Designing a minibinder against a Streptomyces beta strand repeat protein

The surface this binder covers is a run of beta strands and short loops near the N-terminus of the target, a DUF4097 family beta strand repeat-containing protein from Streptomyces. The strands offer backbone groups for hydrogen bonding, along with a mix of hydrophobic and polar side chains.

The target sequence, which may be one domain of the protein: RILGTGSGSVEITIQLPVGSRVEAKAAAAEFRGVGRLGDVTFEGGYRSVKIDEAASAHLAGHDANITVGRLNGPAEISTQRGDVNITEAVRGAVTLSTQQGDITVGASRGVSASLDAGTSYGRISNALQNSGGTPGLTIRATTAQGDITATSN

The starting design, a minibinder of 91 residues: MVIIDLKVITDDGGKALIEDKDEKHLYVYLIDEDGEVWGFAFPKDHPDYARIKDLIKKEDFEALKEALKEVGISLDDAIEKEGDRFRFKAP

Predicted starting complex, target first:
Amino acid sequence: RILGTGSGSVEITIQLPVGSRVEAKAAAAEFRGVGRLGDVTFEGGYRSVKIDEAASAHLAGHDANITVGRLNGPAEISTQRGDVNITEAVRGAVTLSTQQGDITVGASRGVSASLDAGTSYGRISNALQNSGGTPGLTIRATTAQGDITATSN
Amino acid sequence: MVIIDLKVITDDGGKALIEDKDEKHLYVYLIDEDGEVWGFAFPKDHPDYARIKDLIKKEDFEALKEALKEVGISLDDAIEKEGDRFRFKAP
Repeated sequence: RILGTGSGSVEITIQLPVGSRVEAKAAAAEFRGVGRLGDVTFEGGYRSVKIDEAASAHLAGHDANITVGRLNGPAEISTQRGDVNITEAVRGAVTLSTQQGDITVGASRGVSASLDAGTSYGRISNALQNSGGTPGLTIRATTAQGDITATSN
Repeated sequence: MVIIDLKVITDDGGKALIEDKDEKHLYVYLIDEDGEVWGFAFPKDHPDYARIKDLIKKEDFEALKEALKEVGISLDDAIEKEGDRFRFKAP
């Protein structure tokens, strides 16, 4: 049982070696990762989850915008309310979802990628390059209300 | 160097389990039910590693506190408090 009677927010700054693996959980937290992380798992994103670079990512929020600058491997990223933005995805199976918000993903230059996208209320724009054969990057993106945009960088 | 900045919005607690690149240590960051912030490093080759990790995941803070005391690990070995902020410096 959580007593839940403390006051205000707690801000925690952690300084780690490059490539560190992170497993974190909170009821509601903003998360900021500066630099290059290894595998990242974070549950409880609120307002903002922003990571510069990760080897892989499992990120979950409810009312959060989730952004990853460079994603070097597989990922599962979900929120309910907020946008999901991946500036550069490199390889692997990438699953992105929200209910209310936009999903934007850029494939790294020269990467053959495919998109399986769905929205109930919005537009889908797919400008990914697919060179034939089995693509190295497969993206599944789902929202209910919002647009999905995938481009090759 | 990587910097992680968490702003935990509620007093309901939170935790982070962090492994360095070499995977020799588990770095643990906890906010318990009283709002106290803990930070420590635990070697992954320690005989009690599985037990300590299980207690962290169960959020059994009283048992965890006792177990850490038994193995001689201070709860705040790696934490510095700077006003209303806490800084964890990994070894």

However plausible they look, all the structures and binding effects here are computed, not measured. Each trial makes its replacements in the best design so far and is compared with it.

Q: The binder's Ile9 ends its first strand, and Lys15 lies in the loop beyond. What do Ile9Pro and Lys15Val do?

A: Predicted binding is about the same, so the starting design stays. Proline has no amide hydrogen, and Pro9 gives up isoleucine's backbone hydrogen bond to target Ala28 and its packing against Ala28 and Tyr46. Val15 keeps a backbone bond to target Lys25 and adds packing there. Loss and gain may cancel, or both may matter little.

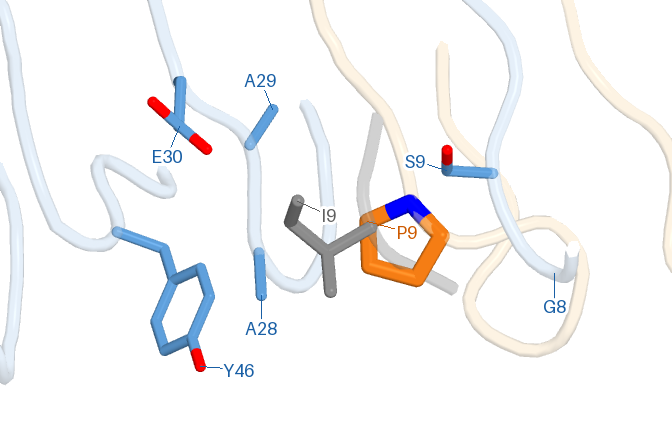
Ile9Pro near target Ala28 and Tyr46, with the old side chain gray, the new one orange and target residues blue. Throughout, dashed lines are the polar contacts of just the one model drawn; the text counts only contacts that most of the models share.

Q: What happens with Asp84Asn and Arg87Glu, both in the binder's sixth strand?

A: The result is a far better predicted binder, and both replacements are carried forward. Asp84 only grazed target Glu11, whereas Asn84 forms a backbone hydrogen bond with it and also bonds to the backbone of target Ser9. Removing a negative charge near Glu11 plausibly lets the strand settle closer. Position 87 makes only glancing contact before and after, but the trial cannot divide the credit.

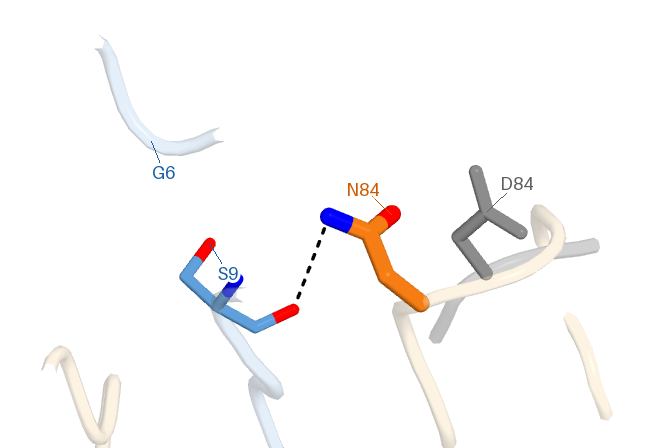
Asp84Asn with target Gly6 and Ser9.

Q: How does the design fare with Lys7Gln in the first strand and Asp12Ser in the following loop?

A: It is a poorer predicted binder, and the pair is dropped. Gln7 keeps the backbone bond to target Glu30 but loses lysine's packing on target Glu11, while binder Leu6 slips off target Ala29 and Phe42. A positive charge may suit the space between these glutamates. Position 12 hardly meets the target in either form, though a contribution from it cannot be excluded.

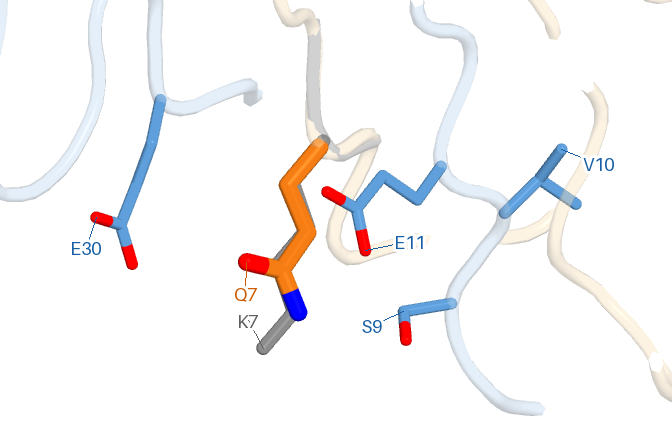
Lys7Gln with target Ser9, Glu11 and Glu30.

Q: What follows from Val8Pro and Glu19Pro, in the binder's first and second strands?

A: This is a far poorer predicted binder, so neither stays. Val8 loses its backbone hydrogen bond to target Val10, and Glu19 loses its own to target Glu23. Pro19 sheds a like-charge clash with Glu23 and touches target Leu16, but binder Leu6 parts from target Phe31. The likely cause is broken strand pairing, since proline cannot donate a backbone hydrogen bond.

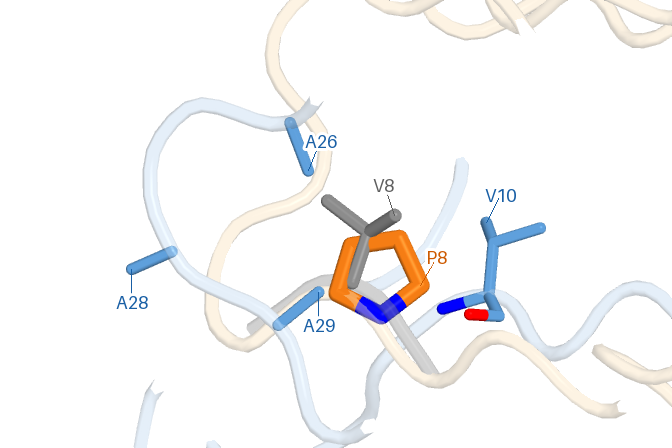
Val8Pro with target Val10, Ala28 and Ala29.

Q: And Asp20Ile alone, in the second strand?

A: That makes a better predicted binder, and it becomes the best design so far. Asp20 lay against target Leu16 and hydrogen-bonded to target Ser20. Ile20 gives up that bond and packs on both Ile14 and Leu16, and binder Ile4 now reaches Ile14 too. A branched hydrocarbon presumably suits this oily patch better than a carboxylate, even though binder Leu6 and Lys7 lose some packing.

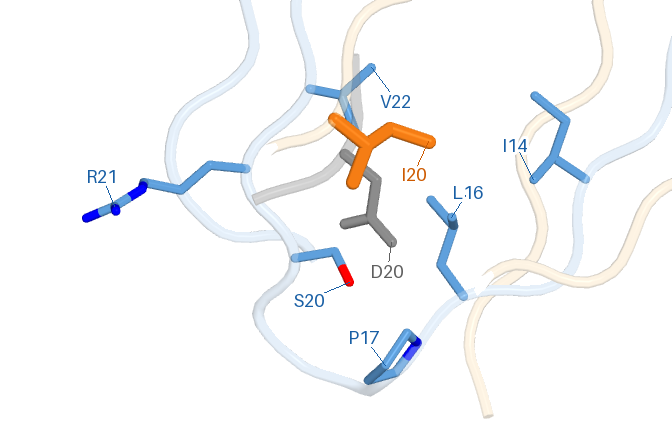
Asp20Ile with target Ile14, Leu16 and Ser20.

Q: What comes of Lys7Arg in the first strand together with Phe88Leu in the sixth?

A: The pair gives a poorer predicted binder and is set aside. Arg7 keeps lysine's charge and contacts and adds packing on target Glu30. Leu88 still touches target Ile12 and gains Ile14, but lacks phenylalanine's backbone bond to target Gln15. Binder Lys89 also leaves Gln15, and binder Val37 leaves Ile12. The sixth strand may be loosening, though either replacement could be responsible.

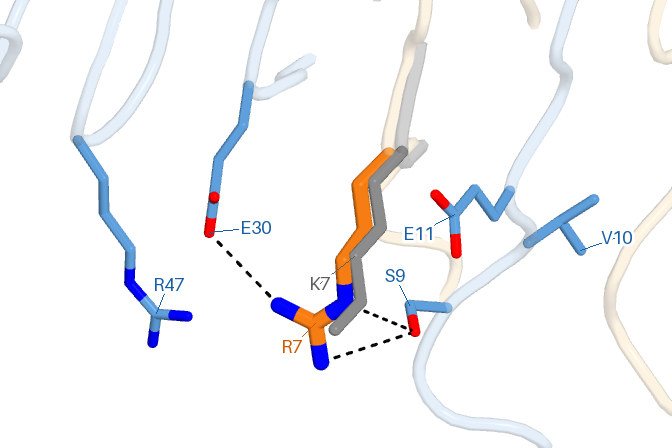
Lys7Arg with target Ser9, Glu11 and Glu30.

Q: Do Met1Tyr and Ala90His, at the two ends of the binder, make a difference?

A: The predicted binder is neither better nor poorer, and the best design so far stands. Tyr1 rests on target Gln15 as methionine did. His90 keeps the backbone bond to Gln15 and adds packing on target Leu16 and Pro17. The added contact brings no evident benefit, perhaps because chain ends are mobile.

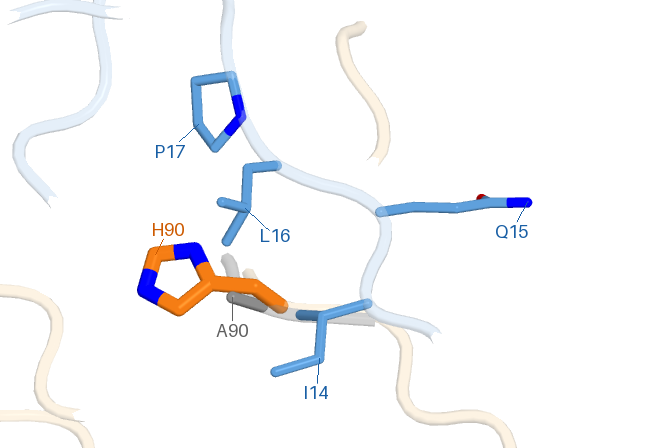
Ala90His with target Gln15, Leu16 and Pro17.

Q: The binder's Asp5, in the first strand, sits near target Glu11. What does Asp5Asn do?

A: It is about as good a predicted binder, and is not kept. Asn5 swaps the like-charge encounter for a hydrogen bond to Glu11, while retaining the bond to target Thr13 and the backbone bond to target Arg32. That looks like favorable chemistry, and the contacts do not explain the lack of gain.

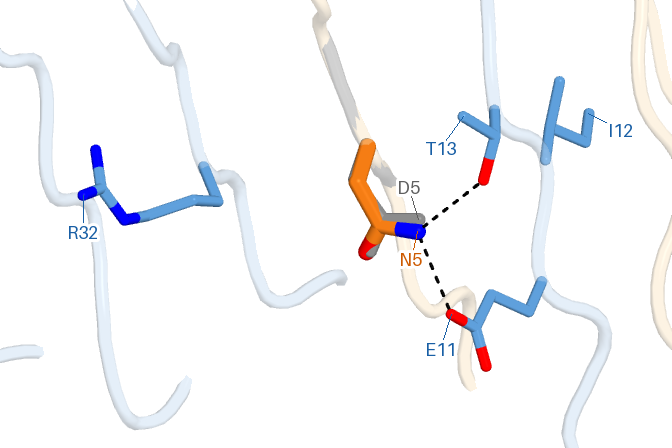
Asp5Asn with target Glu11, Thr13 and Arg32.

Q: What about Lys7His in the first strand with Ile18Tyr in the second?

A: A far poorer predicted binder results, and both are discarded. His7 adds a hydrogen bond to target Ser9 but is probably mostly uncharged. Tyr18 packs on target Ile14 and Ala24, as isoleucine did, yet binder Ile4 loses Ile14 and binder Val37 loses target Ile12. The bulky, polar-tipped ring may crowd the hydrophobic cluster, but its effect is not separated from that of His7.

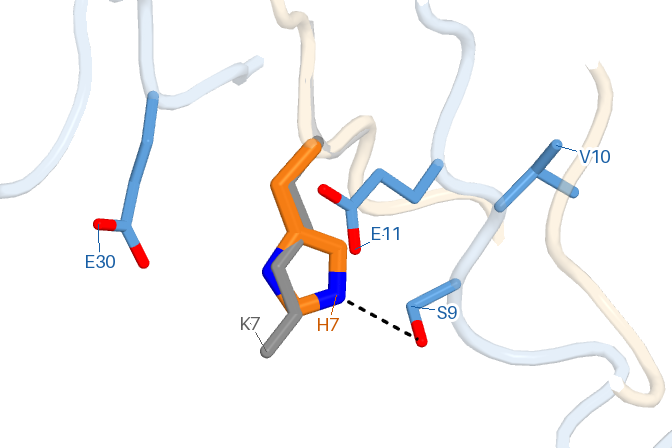
Lys7His with target Ser9, Glu11 and Glu30.

Q: Suppose Asp5Asn is paired with Thr10Ala, just beyond the first strand?

A: Predicted binding hardly moves, and nothing is carried forward. Asn5 again bonds to target Glu11. Ala10 loses threonine's hydrogen bonds to the backbone of target Gly8 and Ser9, and its packing on Ser9 and Val10. Since Asp5Asn alone makes little difference, these threonine contacts appear dispensable.

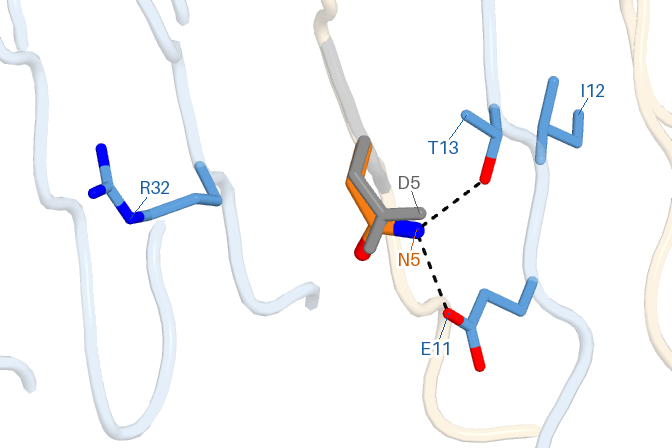
Asp5Asn with target Glu11, Thr13 and Arg32.

Q: What is the effect of Lys21Tyr in the second strand?

A: It is a comparable predicted binder, so lysine stays. Lys21 only brushed target Arg21, while Tyr21 forms a backbone bond with it and lies against both Arg21 and target Glu23. Covering these charged side chains may cost about as much in lost hydration as it returns.

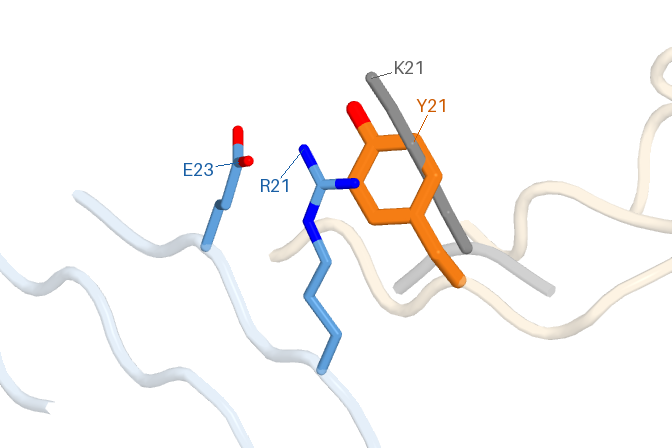
Lys21Tyr with target Arg21 and Glu23.

Q: How do Lys15Glu and Glu59Leu, both in binder loops, turn out?

A: They leave an equally good predicted binder, and neither is adopted. Glu15 loses lysine's backbone bond to target Ala27, and Leu59 loses glutamate's salt bridge to target Lys25. Meanwhile binder Leu6 regains target Ala29 and Phe42. Either the loop contacts are worth little or that packing offsets their loss.

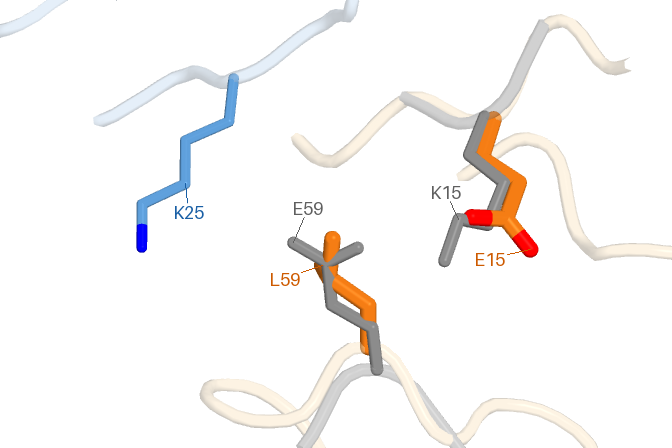
Lys15Glu and Glu59Leu with target Lys25.

Q: What does Val2Trp do at the start of the first strand?

A: Tryptophan makes a poorer predicted binder, and valine stays. Both form a backbone bond with target Leu16 and pack on target Leu16, Val18, Gly35, Arg36 and Leu37. The contacts therefore do not explain the decline, though the large ring may fit awkwardly between the target's loops.

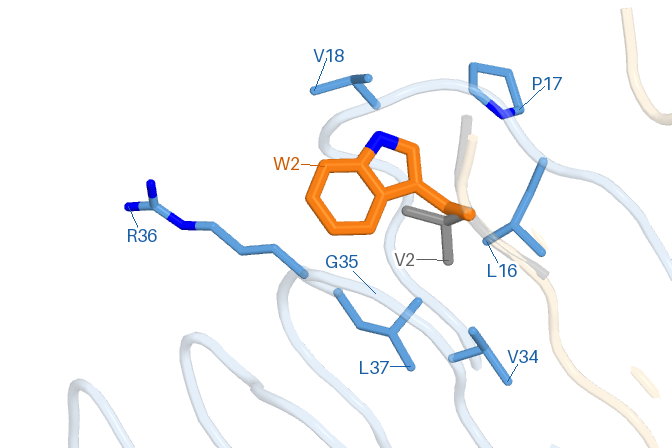
Val2Trp with target Leu16, Val18, Arg36 and Leu37.

Q: And Val2Ser at that same position, together with Asp76Glu in a binder loop?

A: This is a better predicted binder, and both replacements are kept. Ser2 retains the backbone bond to target Leu16 and trades valine's packing for a hydrogen bond to the backbone of target Arg36. Binder Met1 now touches Leu16, and binder Leu6 reaches target Phe42. Position 76 has no lasting target contact in either form. A small polar residue at position 2 is the likelier explanation and fits the tryptophan result, but serine is not tested alone.

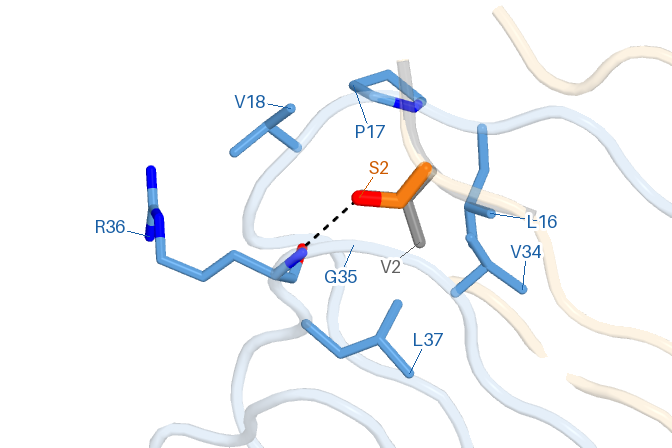
Val2Ser with target Leu16, Val18, Arg36 and Leu37.

Q: What happens when Asp5Asn is combined with Phe88Leu?

A: The combination is a poorer predicted binder and is not retained. Asn5 bonds to target Glu11 as before. Leu88 keeps its backbone bonds to target Thr13 and Gln15 and packs on Ile12 and Ile14, while binder Leu6 loses target Phe42. Asp5Asn makes little difference in the earlier background, so suspicion falls on Leu88. A lost Gln15 bond cannot explain both leucine trials; the aromatic ring may simply fill the space better.

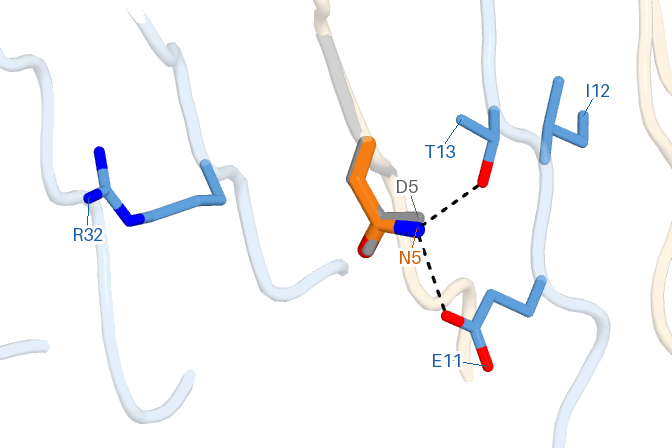
Asp5Asn with target Glu11, Thr13 and Arg32.

The best design overall carries Val2Ser, Asp20Ile, Asp76Glu, Asp84Asn and Arg87Glu. It is a far better predicted binder than the starting design, and its interface is modelled with confidence.

Its sequence: MSIIDLKVITDDGGKALIEIKDEKHLYVYLIDEDGEVWGFAFPKDHPDYARIKDLIKKEDFEALKEALKEVGISLEDAIEKEGNRFEFKAP

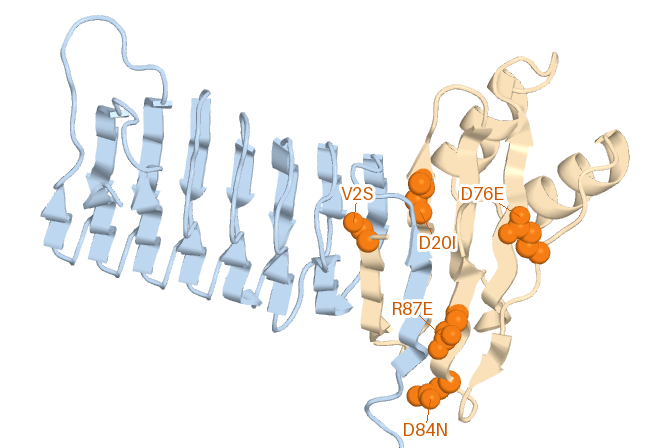
The final complex, with the target pale blue, the binder pale orange and side chains that differ from the start as orange spheres.

The predictions favor, above all, continuous strand pairing. The binder's first strand bonds along target Val10 to Leu16 on one side and Ala28 to Val34 on the other. Its second strand pairs with target Arg21 to Lys25, and its sixth with target Glu11 to Gln15.

Among side chains, they favor a hydrophobic cluster in which binder Ile4, Leu6, Ile18, Ile20 and Phe88 meet target Ile12, Ile14, Leu16, Phe31 and Phe42. Isoleucine over aspartate at position 20 is the clearest lesson. Paired replacements also point to neutral asparagine at 84, a small hydrogen-bonding residue at 2, and keeping phenylalanine at 88.

They disfavor tryptophan at 2 and, less certainly because each comes with a partner, proline at 8 or 19, tyrosine at 18 and replacing Lys7. Added contacts at the binder's ends or at position 21 bring no predicted gain.